User: The target is aspartate 1-decarboxylase from Chloroflexota: MLVSMLRAKLHQARVTGADINYVGSITIDQDLLREVGMVPYERVLIASIESGARFETYIIEGPAGSGVIELNGAAARLVDIGDRLIIMAFTLSPFPPPKEWAPRVVVLDEKNQVVSVASEGVFPDATGN

The starting antibody Fv has a heavy chain (HC) and a light chain (LC), each numbered sequentially: VH: QVQLQESGPGLVKPSETLSLTCTVSGFSIKVHHMHWVRQAPGKGLEWLGVIFSSGTTEYNTPFTSRLTISVDTSKNQFSLKLSSVTAADTAVYYCARREQSGFQHWGQGTLVTVSS VL: EIVLTQSPDFQSVTPKEKVTITCRASQSIESNLHWYQQKPDQSPKLLIKHASELVSGIPSRFSGSGSGTDFTLTINSLEAEDAATYYCQQSYNIFATFGQGTKLEIK

Co-folded model of the target and the binder:
């Protein structure tokens, strides 16, 4: 039996842009992707702190160091520039999961720069830490 | 149901500080970004700035040294202070809320005249 | 910084004619352009969002088009109540820039 477990979270990512007429995706600064351990085309669950909207999309890599968090396609209707997002990646674990499961959580400031790593991401074989 | 209402003095002397409050109802400002826009008589709309739900602000470039936008979430209000005013600051001042990138909700506007 | 330039500044038009107003951005803003109508002593009213999406409750004679740098607001058959000033506004970044406005009057 498999259970879906939170693997990685990018916390308080501020929306910097939206393109409603582009193909549905979220564009994320590749330095942030490296820091949180997410990859291009990975499916993510996104929650907006301001709107309460929750939706899934896939990752497109954005310019390193840019701080870009851009929602594209239909997802752009669910957010505004300045909204704070919770971006979550999950993985499958055998049930019961390891006792020491700790997802990697990266907290951002208002300019999408890393403020802290709230958890190092202790889980089977998924983390670089 | 969504309502925004500007309030404050309609007359301000040159060199003093213009101070306005926007009282909102029908929503909580804790989860919205709130904006100020002004319009000089016979002129176009000029965006002044925003206070994000987080409390962070961004101001239009000409106003960065004179403008302060602040919020009182307990009163569901946010405010504008513009220091060192001149006759050029005479305008109708609007508070507004953006939704899906457009301004769907505006206050009725309040005229502030800068004159001795 | 993003500058929006509207054309014309002023237009005197006859009822039932087609009216076209343009907005040009100084750089690409994709589809992040919105149109407003403002009548004297009133707050602006959102007409079109995301370049071409008609806001609920706005008459179908209003339409918008364009992307990138060039955008158009069209009033297909002008009515007397459409006499107003029209503004475009960009949302490509946090600086909600407005165009200078286009005033329509009825002849």
């Amino acid at each position: 039996m498999l259970v879906s477990m939170l693997r990685a979270k990018l916390h308080q990512a501020r929306v910097t842009g939206a393109d409603i007429n582009y193909v549905g995706s979220i564009t994320i600064d590749q330095d942030l992707l490296r820091e949180v351990g997410m990859v291009p085309y990975e499916r993510v669950l996104i929650a907006s702190i301001e709107s309460g909207a929750r939706f899934e999309t896939y990752i497109i890599e954005g310019p390193a160091g840019s701080g870009v968090i851009e929602l594209n396609g239909a997802a752009a209707r669910l957010v505004d520039i300045g909204d704070r997002l919770i971006i979550m990646a999950f993985t499958l674990s055998p049930f019961p999961p390891p006792k020491e499961w700790a997802p990697r959580v990266v907290v951002l400031d208002e300019k999408n720069q890393v403020v802290s790593v709230a958890s190092e991401g202790v889980f089977p074989d998924a983390t670089g830490n | 149901q969504v309502q925004l209402q500007e309030s404050g003095p309609g007359l301000v002397k040159p060199s003093e500080t213009l101070s306005l409050t926007c009282t909102v109802s029908g929503f909580s400002i804790k989860v919205h970004h709130m904006h100020w826009v002004r319009q000089a008589p016979g002129k176009g709309l000029e965006w002044l700035g925003v206070i994000f739900s987080s409390g962070t602000t961004e101001y239009n470039t000409p106003f960065t040294s004179r403008l302060t936008i602040s919020v009182d979430t307990s009163k569901n209000q946010f405010s504008l202070k513009l220091s060192s005013v001149t006759a050029a600051d005479t305008a109708v001042y609007y508070c507004a809320r953006r939704e899906q990138s457009g301004f769907q909700h505006w206050g009725q506007g309040t005229l502030v005249t800068v004159s001795s | 910084e993003i500058v929006l330039t509207q054309s014309p500044d002023f237009q005197s038009v006859t009822p039932k004619e087609k009216v076209t107003i343009t907005c040009r951005a100084s750089q690409s803003i994709e589809s992040n352009l919105h149109w407003y109508q403002q009548k004297p002593d009133q707050s602006p009213k959102l007409l079109i969002k995301h370049a071409s999406e008609l806001v609920s409750g706005i008459p179908s004679r209003f339409s918008g088009s364009g992307s990138g740098t060039d955008f158009t607001l069209t009033i297909n058959s002008l009515e007397a109540e459409d006499a107003a000033t029209y503004y475009c506004q960009q949302s490509y970044n946090i600086f909600a820039t407005f165009g200078q406005g286009t005033k329509l009057e009825i002849k």

Expert: All structures and binding outcomes here are predictions from modeled complexes, not measurements.

User: Does HC S53F/LC Y92S raise, lower or preserve binding?

Expert: It lowers predicted binding sharply. HC Ser53 originally hydrogen-bonds to and rests against target Glu50, while LC Tyr92 only grazes target Thr16 and Ile81. The variant cannot be placed reliably. Phenylalanine cannot make serine's hydrogen bond and may crowd the site, though either edit could contribute.

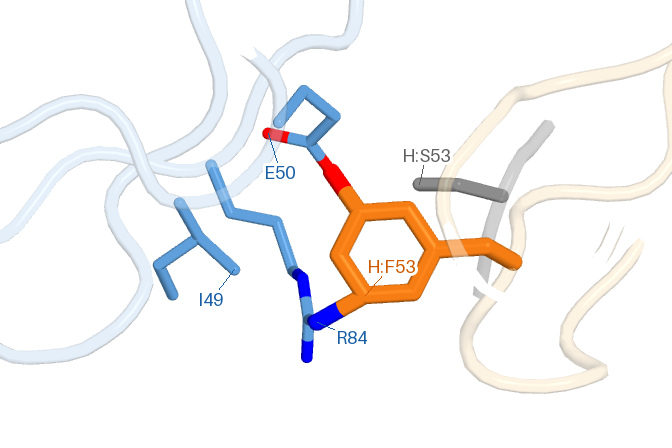
HC S53F near target Ile49, Glu50 and Arg84, with the old side chain gray, the new one orange and target residues blue. Only one of the repeated predictions is pictured each time, with dashes for its possible hydrogen bonds; a bond that most other predictions lack is treated as absent in the text.

User: Does HC F52S bind more tightly or more loosely than the starting design?

Expert: Far more loosely, the model predicts. HC Phe52 lies against target Gly82, and with serine no dependable binding geometry emerges. Glycine leaves its backbone accessible to a broad ring, and serine is probably too small to cover it.

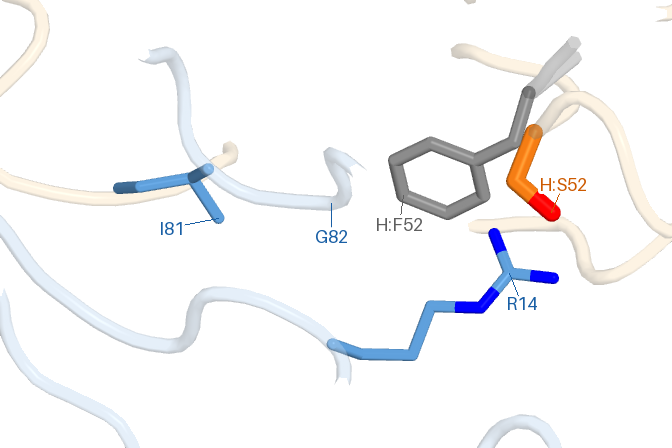
HC F52S near target Arg14, Ile81 and Gly82.

User: Would you expect HC F52L to loosen the hold?

Expert: No, the predicted hold is about unchanged, and the starting design remains the current lead. Leucine only brushes target Arg14 and Gly82. HC Val31 loses contact with target Glu50 and HC Ser54 its hydrogen bond to target Arg14, while HC Arg98 meets target Asp80. A sizable hydrophobic side chain seems sufficient here.

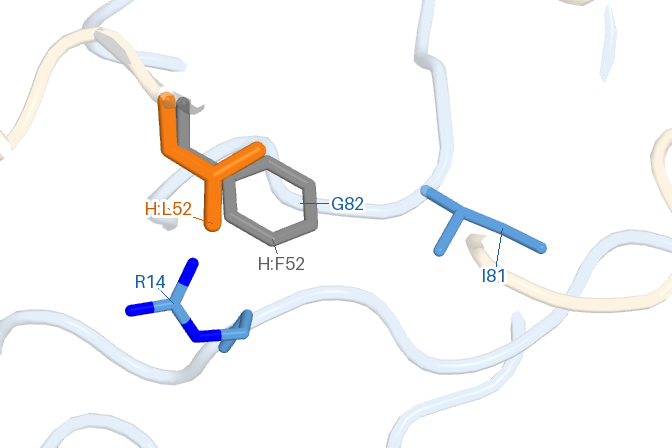
HC F52L near target Arg14, Ile81 and Gly82.

User: Assume HC F52H/LC E30D is introduced. Is binding predicted to drop?

Expert: Yes, it is predicted to drop steeply, leaving no reliable complex. Histidine offers target Gly82 a more polar ring, while aspartate retains the negative charge that LC Glu30 holds near target Asp19 and Glu70. Lost hydrophobicity at HC 52 would fit the earlier variants, but the two effects are not separated.

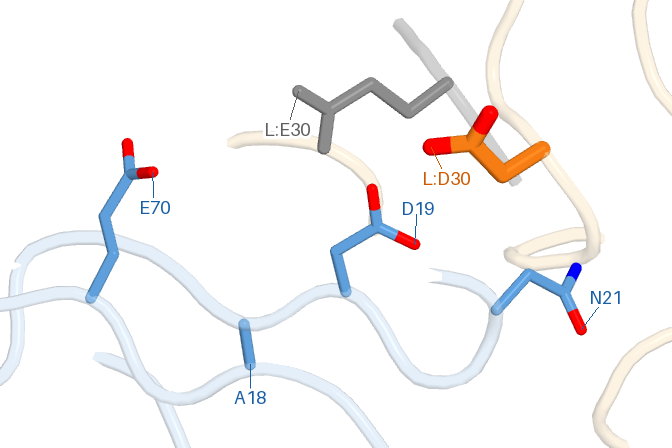
LC E30D near target Ala18, Asp19, Asn21 and Glu70.

User: Would HC V31N/Q100Y likely compromise the hold?

Expert: Yes, severely, by prediction. HC Val31 touches target Glu50, and HC Gln100 lies along target Arg77, hydrogen-bonding to its backbone. Asparagine adds polarity and tyrosine adds rigid bulk. Either might disrupt the fit, but the variant's placement is too uncertain to tell.

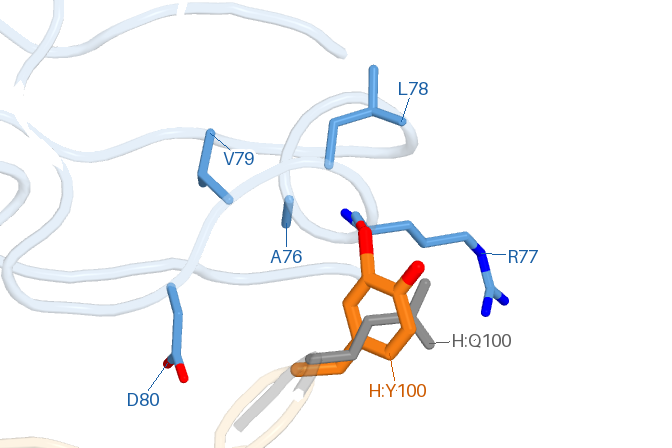
HC Q100Y near target Ala76, Arg77, Leu78, Val79 and Asp80.

User: Does HC H33D/S53Y raise, lower or preserve binding?

Expert: It greatly lowers predicted binding, with no trustworthy arrangement. HC His33 contacts target Glu50 and hydrogen-bonds to the target's Gly82 backbone and Asp83 backbone and side chain. Aspartate would bring negative charge between two acids, while tyrosine may not fit where HC Ser53 meets target Glu50.

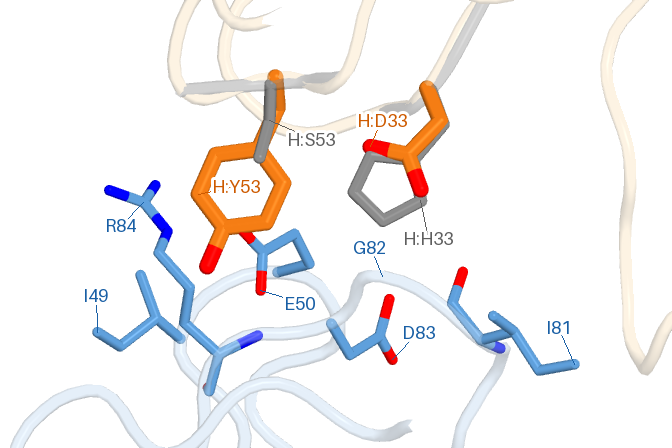
HC H33D/S53Y laid onto the earlier design's pose, near target Glu50, Gly82, Asp83 and Arg84.

User: Does LC Y92K bind more tightly or more loosely than the current lead?

Expert: More tightly, the model predicts, so it becomes the current lead. In CDR-L3, a marginally engaged tyrosine gives way to a lysine that forms a salt bridge with target Glu70. LC Glu30 no longer sits close to that acid, and HC Thr56 gains a hydrogen bond to target Arg14. Better charge matching plausibly explains the gain.

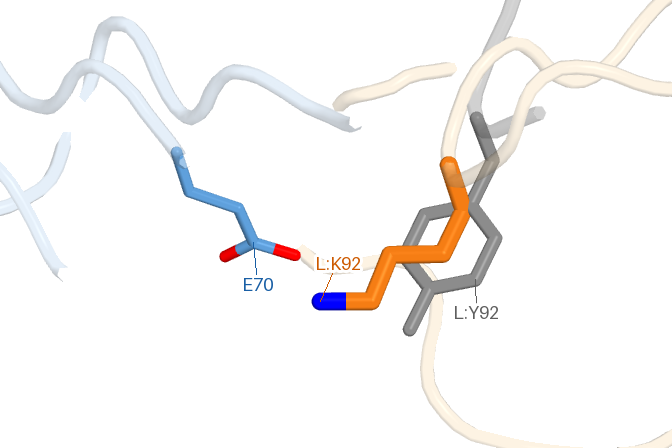
LC Y92K near target Glu70.

User: Would you expect HC T56S/S101N to loosen the hold?

Expert: No, the predicted hold tightens, and both edits join the current lead. HC Ser56 keeps the bond to target Arg14, and both it and HC Ser54 gain hydrogen bonds to target Glu110. HC Asn101 retains serine's backbone bond to target Asp80, adds packing against target Asp80 and Ile81, and bonds to the latter's backbone. Either edit could supply the benefit.

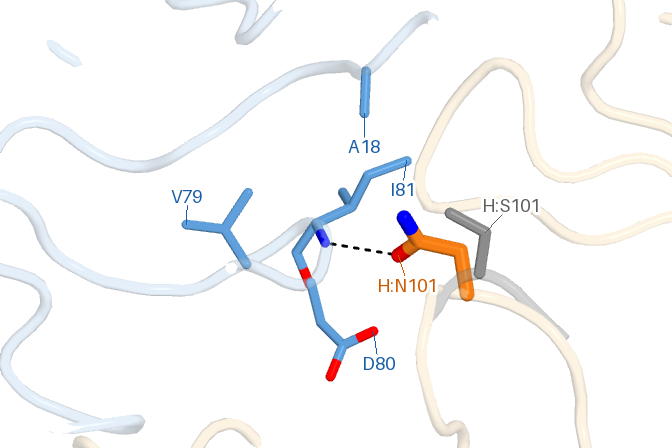
HC S101N near target Ala18, Val79, Asp80 and Ile81.

User: With HC H33F/F52N, is binding predicted to drop?

Expert: Yes, a large drop is predicted, and the new contacts cannot be established. Phenylalanine cannot reproduce the hydrogen bonds from HC His33 to target Gly82 and Asp83. Asparagine removes the hydrophobic ring covering target Arg14 and Gly82. Both losses may matter.

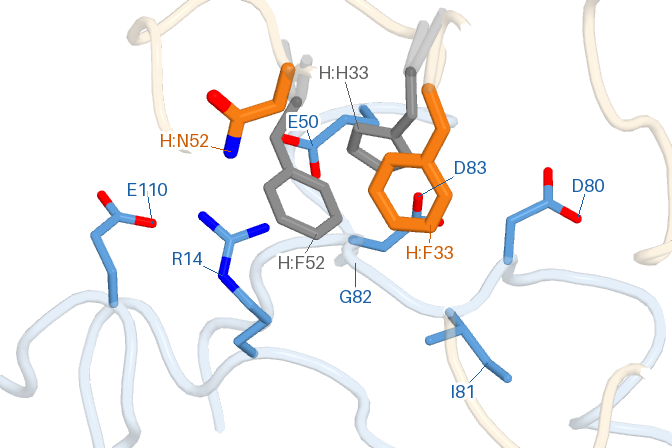
HC H33F/F52N laid onto the earlier design's pose, near target Arg14, Glu50, Gly82 and Asp83.

User: Would HC V31T/S53A likely compromise the hold?

Expert: Unlikely; the predicted hold stays about the same, and the current lead stands. HC Thr31 only skims target Glu50, where valine fits closely, and HC Ala53 touches it without serine's hydrogen bond. Both hydrogen bonds to target Glu110 also disappear. Small size may therefore matter more at HC 53 than the hydroxyl.

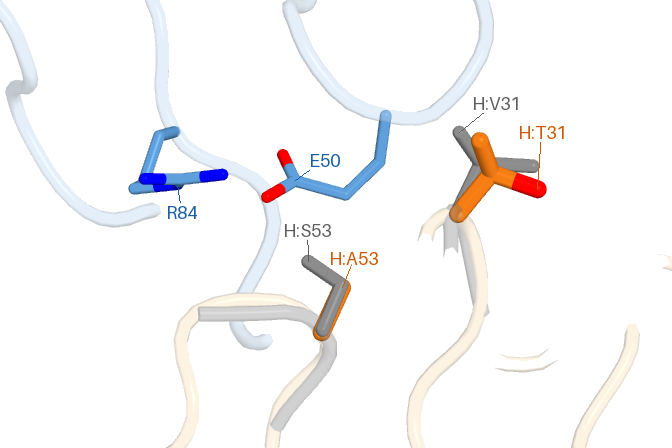
HC V31T/S53A near target Glu50 and Arg84.

User: Does HC S53Y alone raise, lower or preserve binding?

Expert: It lowers predicted binding drastically. Replacing the serine beside target Glu50 is enough to leave no credible docking. Since alanine is tolerated, the ring's bulk is a likelier cause than the missing serine hydrogen bond.

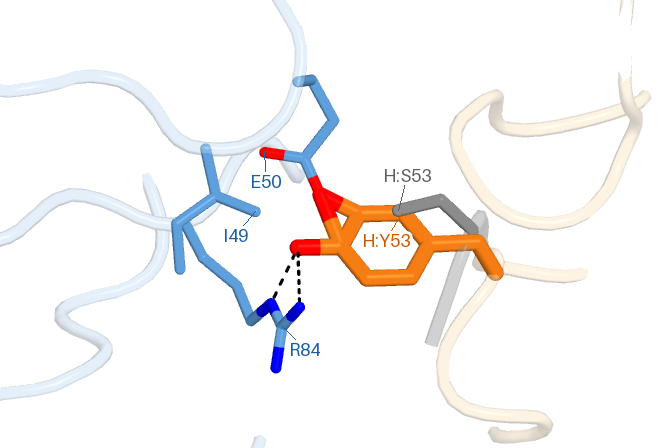
HC S53Y near target Ile49, Glu50 and Arg84.

User: Does HC E99R/LC E30G bind more tightly or more loosely than the current lead?

Expert: More tightly, by prediction, and both edits are carried forward. HC Glu99 hardly reaches target Asp80, whereas arginine forms a salt bridge with it. LC Gly30 removes an acid beside target Asp19, which gains a hydrogen bond from the LC Ser31 backbone. HC Asn101 trades its bonds to target Asp80 and Ile81 for one to the target Ala18 backbone. Both edits plausibly suit this acidic surface, though their shares are unknown.

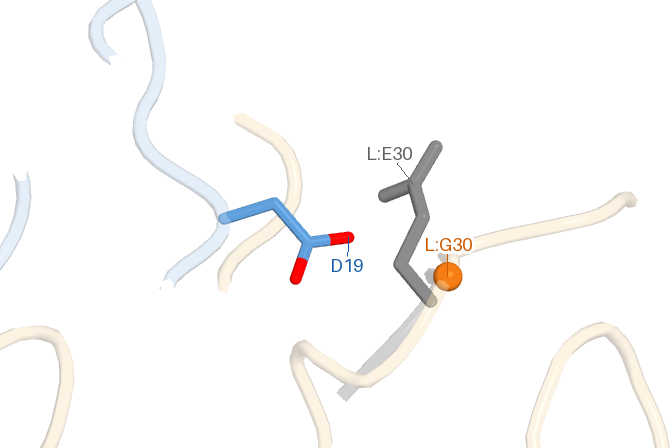
LC E30G near target Asp19.

User: Would you expect HC S53K/N101H to loosen the hold?

Expert: Yes, the predicted hold loosens greatly. HC Lys53 gives up serine's bond to target Glu50 for a salt bridge with target Asp83. HC His101 bonds to the backbone of target Ala76 instead of Ala18. Meanwhile, HC Val31 and His33 lose their packing against target Glu50, and HC Ser54 against target Arg84. Lysine may push these loops away, but histidine could also be responsible.

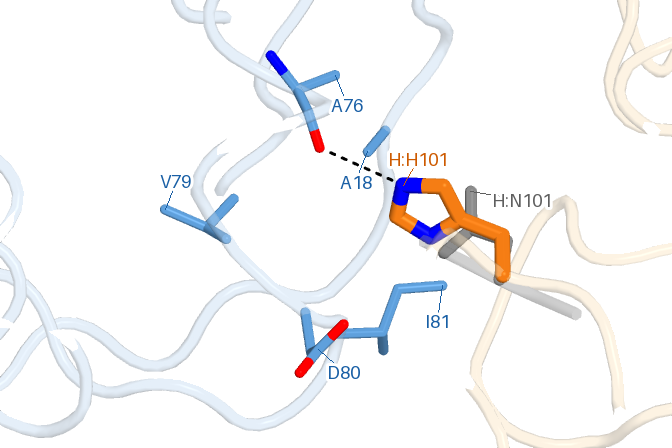
HC N101H near target Ala18, Ala76, Val79, Asp80 and Ile81.

User: Assume HC Q100D/LC I94N is introduced. Is binding predicted to drop?

Expert: Yes, it is predicted to fall a long way. HC Asp100 forms a salt bridge with target Arg77 but loses glutamine's packing there and the hydrogen bonds to target Arg77 and Asp80. LC Asn94 only grazes target Ile81, where isoleucine provides hydrophobic contact. The new charge pair apparently cannot offset the combined losses.

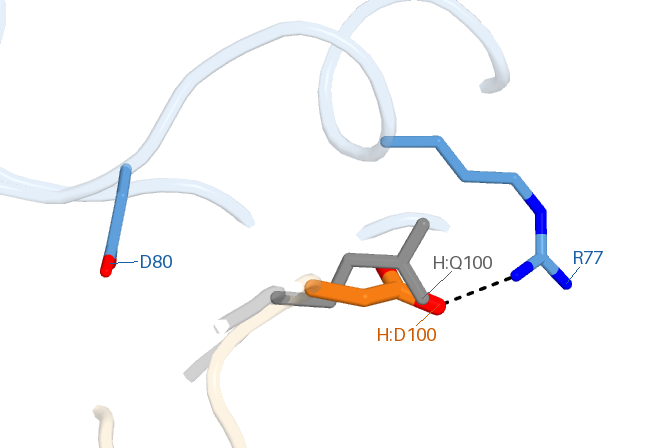
HC Q100D near target Arg77 and Asp80.

User: Would LC S31T likely compromise the hold?

Expert: Unlikely; the predicted hold is about the same, and the edit is not kept. Threonine preserves serine's hydrogen bond and packing with target Asn21 but loses the bonds to target Asp19, suggesting that those are dispensable.

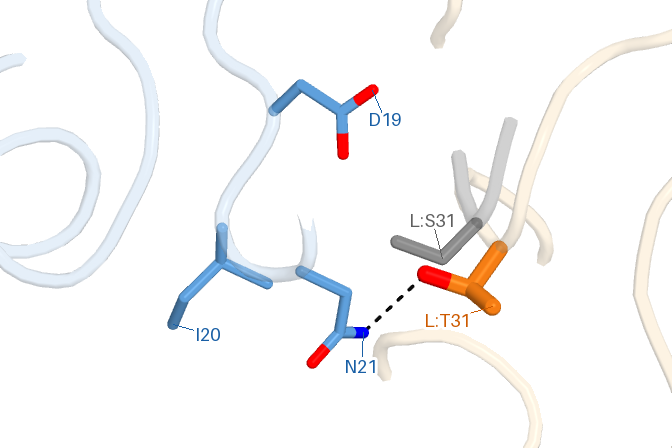
LC S31T near target Asp19, Ile20 and Asn21.

User: Which design is best overall?

Expert: The one with HC T56S/E99R/S101N and LC E30G/Y92K, confidently modeled and predicted to bind far better than the start: VH: QVQLQESGPGLVKPSETLSLTCTVSGFSIKVHHMHWVRQAPGKGLEWLGVIFSSGSTEYNTPFTSRLTISVDTSKNQFSLKLSSVTAADTAVYYCARRRQNGFQHWGQGTLVTVSS VL: EIVLTQSPDFQSVTPKEKVTITCRASQSIGSNLHWYQQKPDQSPKLLIKHASELVSGIPSRFSGSGSGTDFTLTINSLEAEDAATYYCQQSKNIFATFGQGTKLEIK

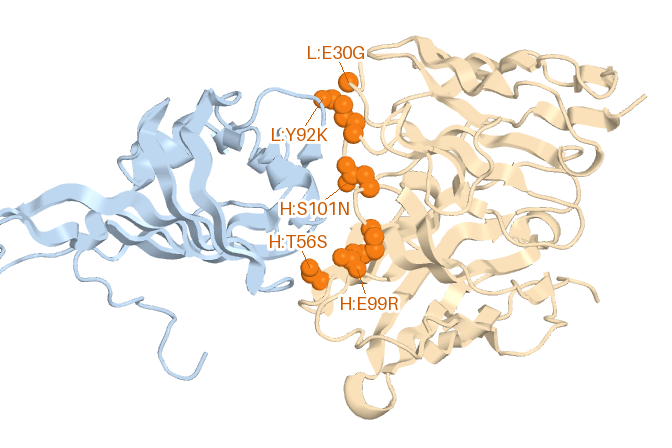
The final complex, with the target pale blue, the binder pale orange and side chains that differ from the start as orange spheres.

User: What does this target want from a binder?

Expert: The predictions favor positive or neutral residues facing its acids: HC Arg99 at target Asp80, together with LC Gly30 beside target Asp19. LC Lys92 is also favored, although its bridge to target Glu70 is absent from the final model.

Around target Glu50, Gly82 and Asp83, they favor hydrogen-bonding histidine at HC 33, hydrophobic phenylalanine or leucine at HC 52, and a small residue at HC 53. Paired edits support keeping HC Gln100 against target Arg77 and LC Ile94 against target Ile81, along with polar HC Ser56 and Asn101. Either serine or threonine at LC 31 suits target Asn21.

The predictions argue against bulk at HC 53, polar replacements at HC 52, and giving up close packing and hydrogen bonds merely to add a salt bridge.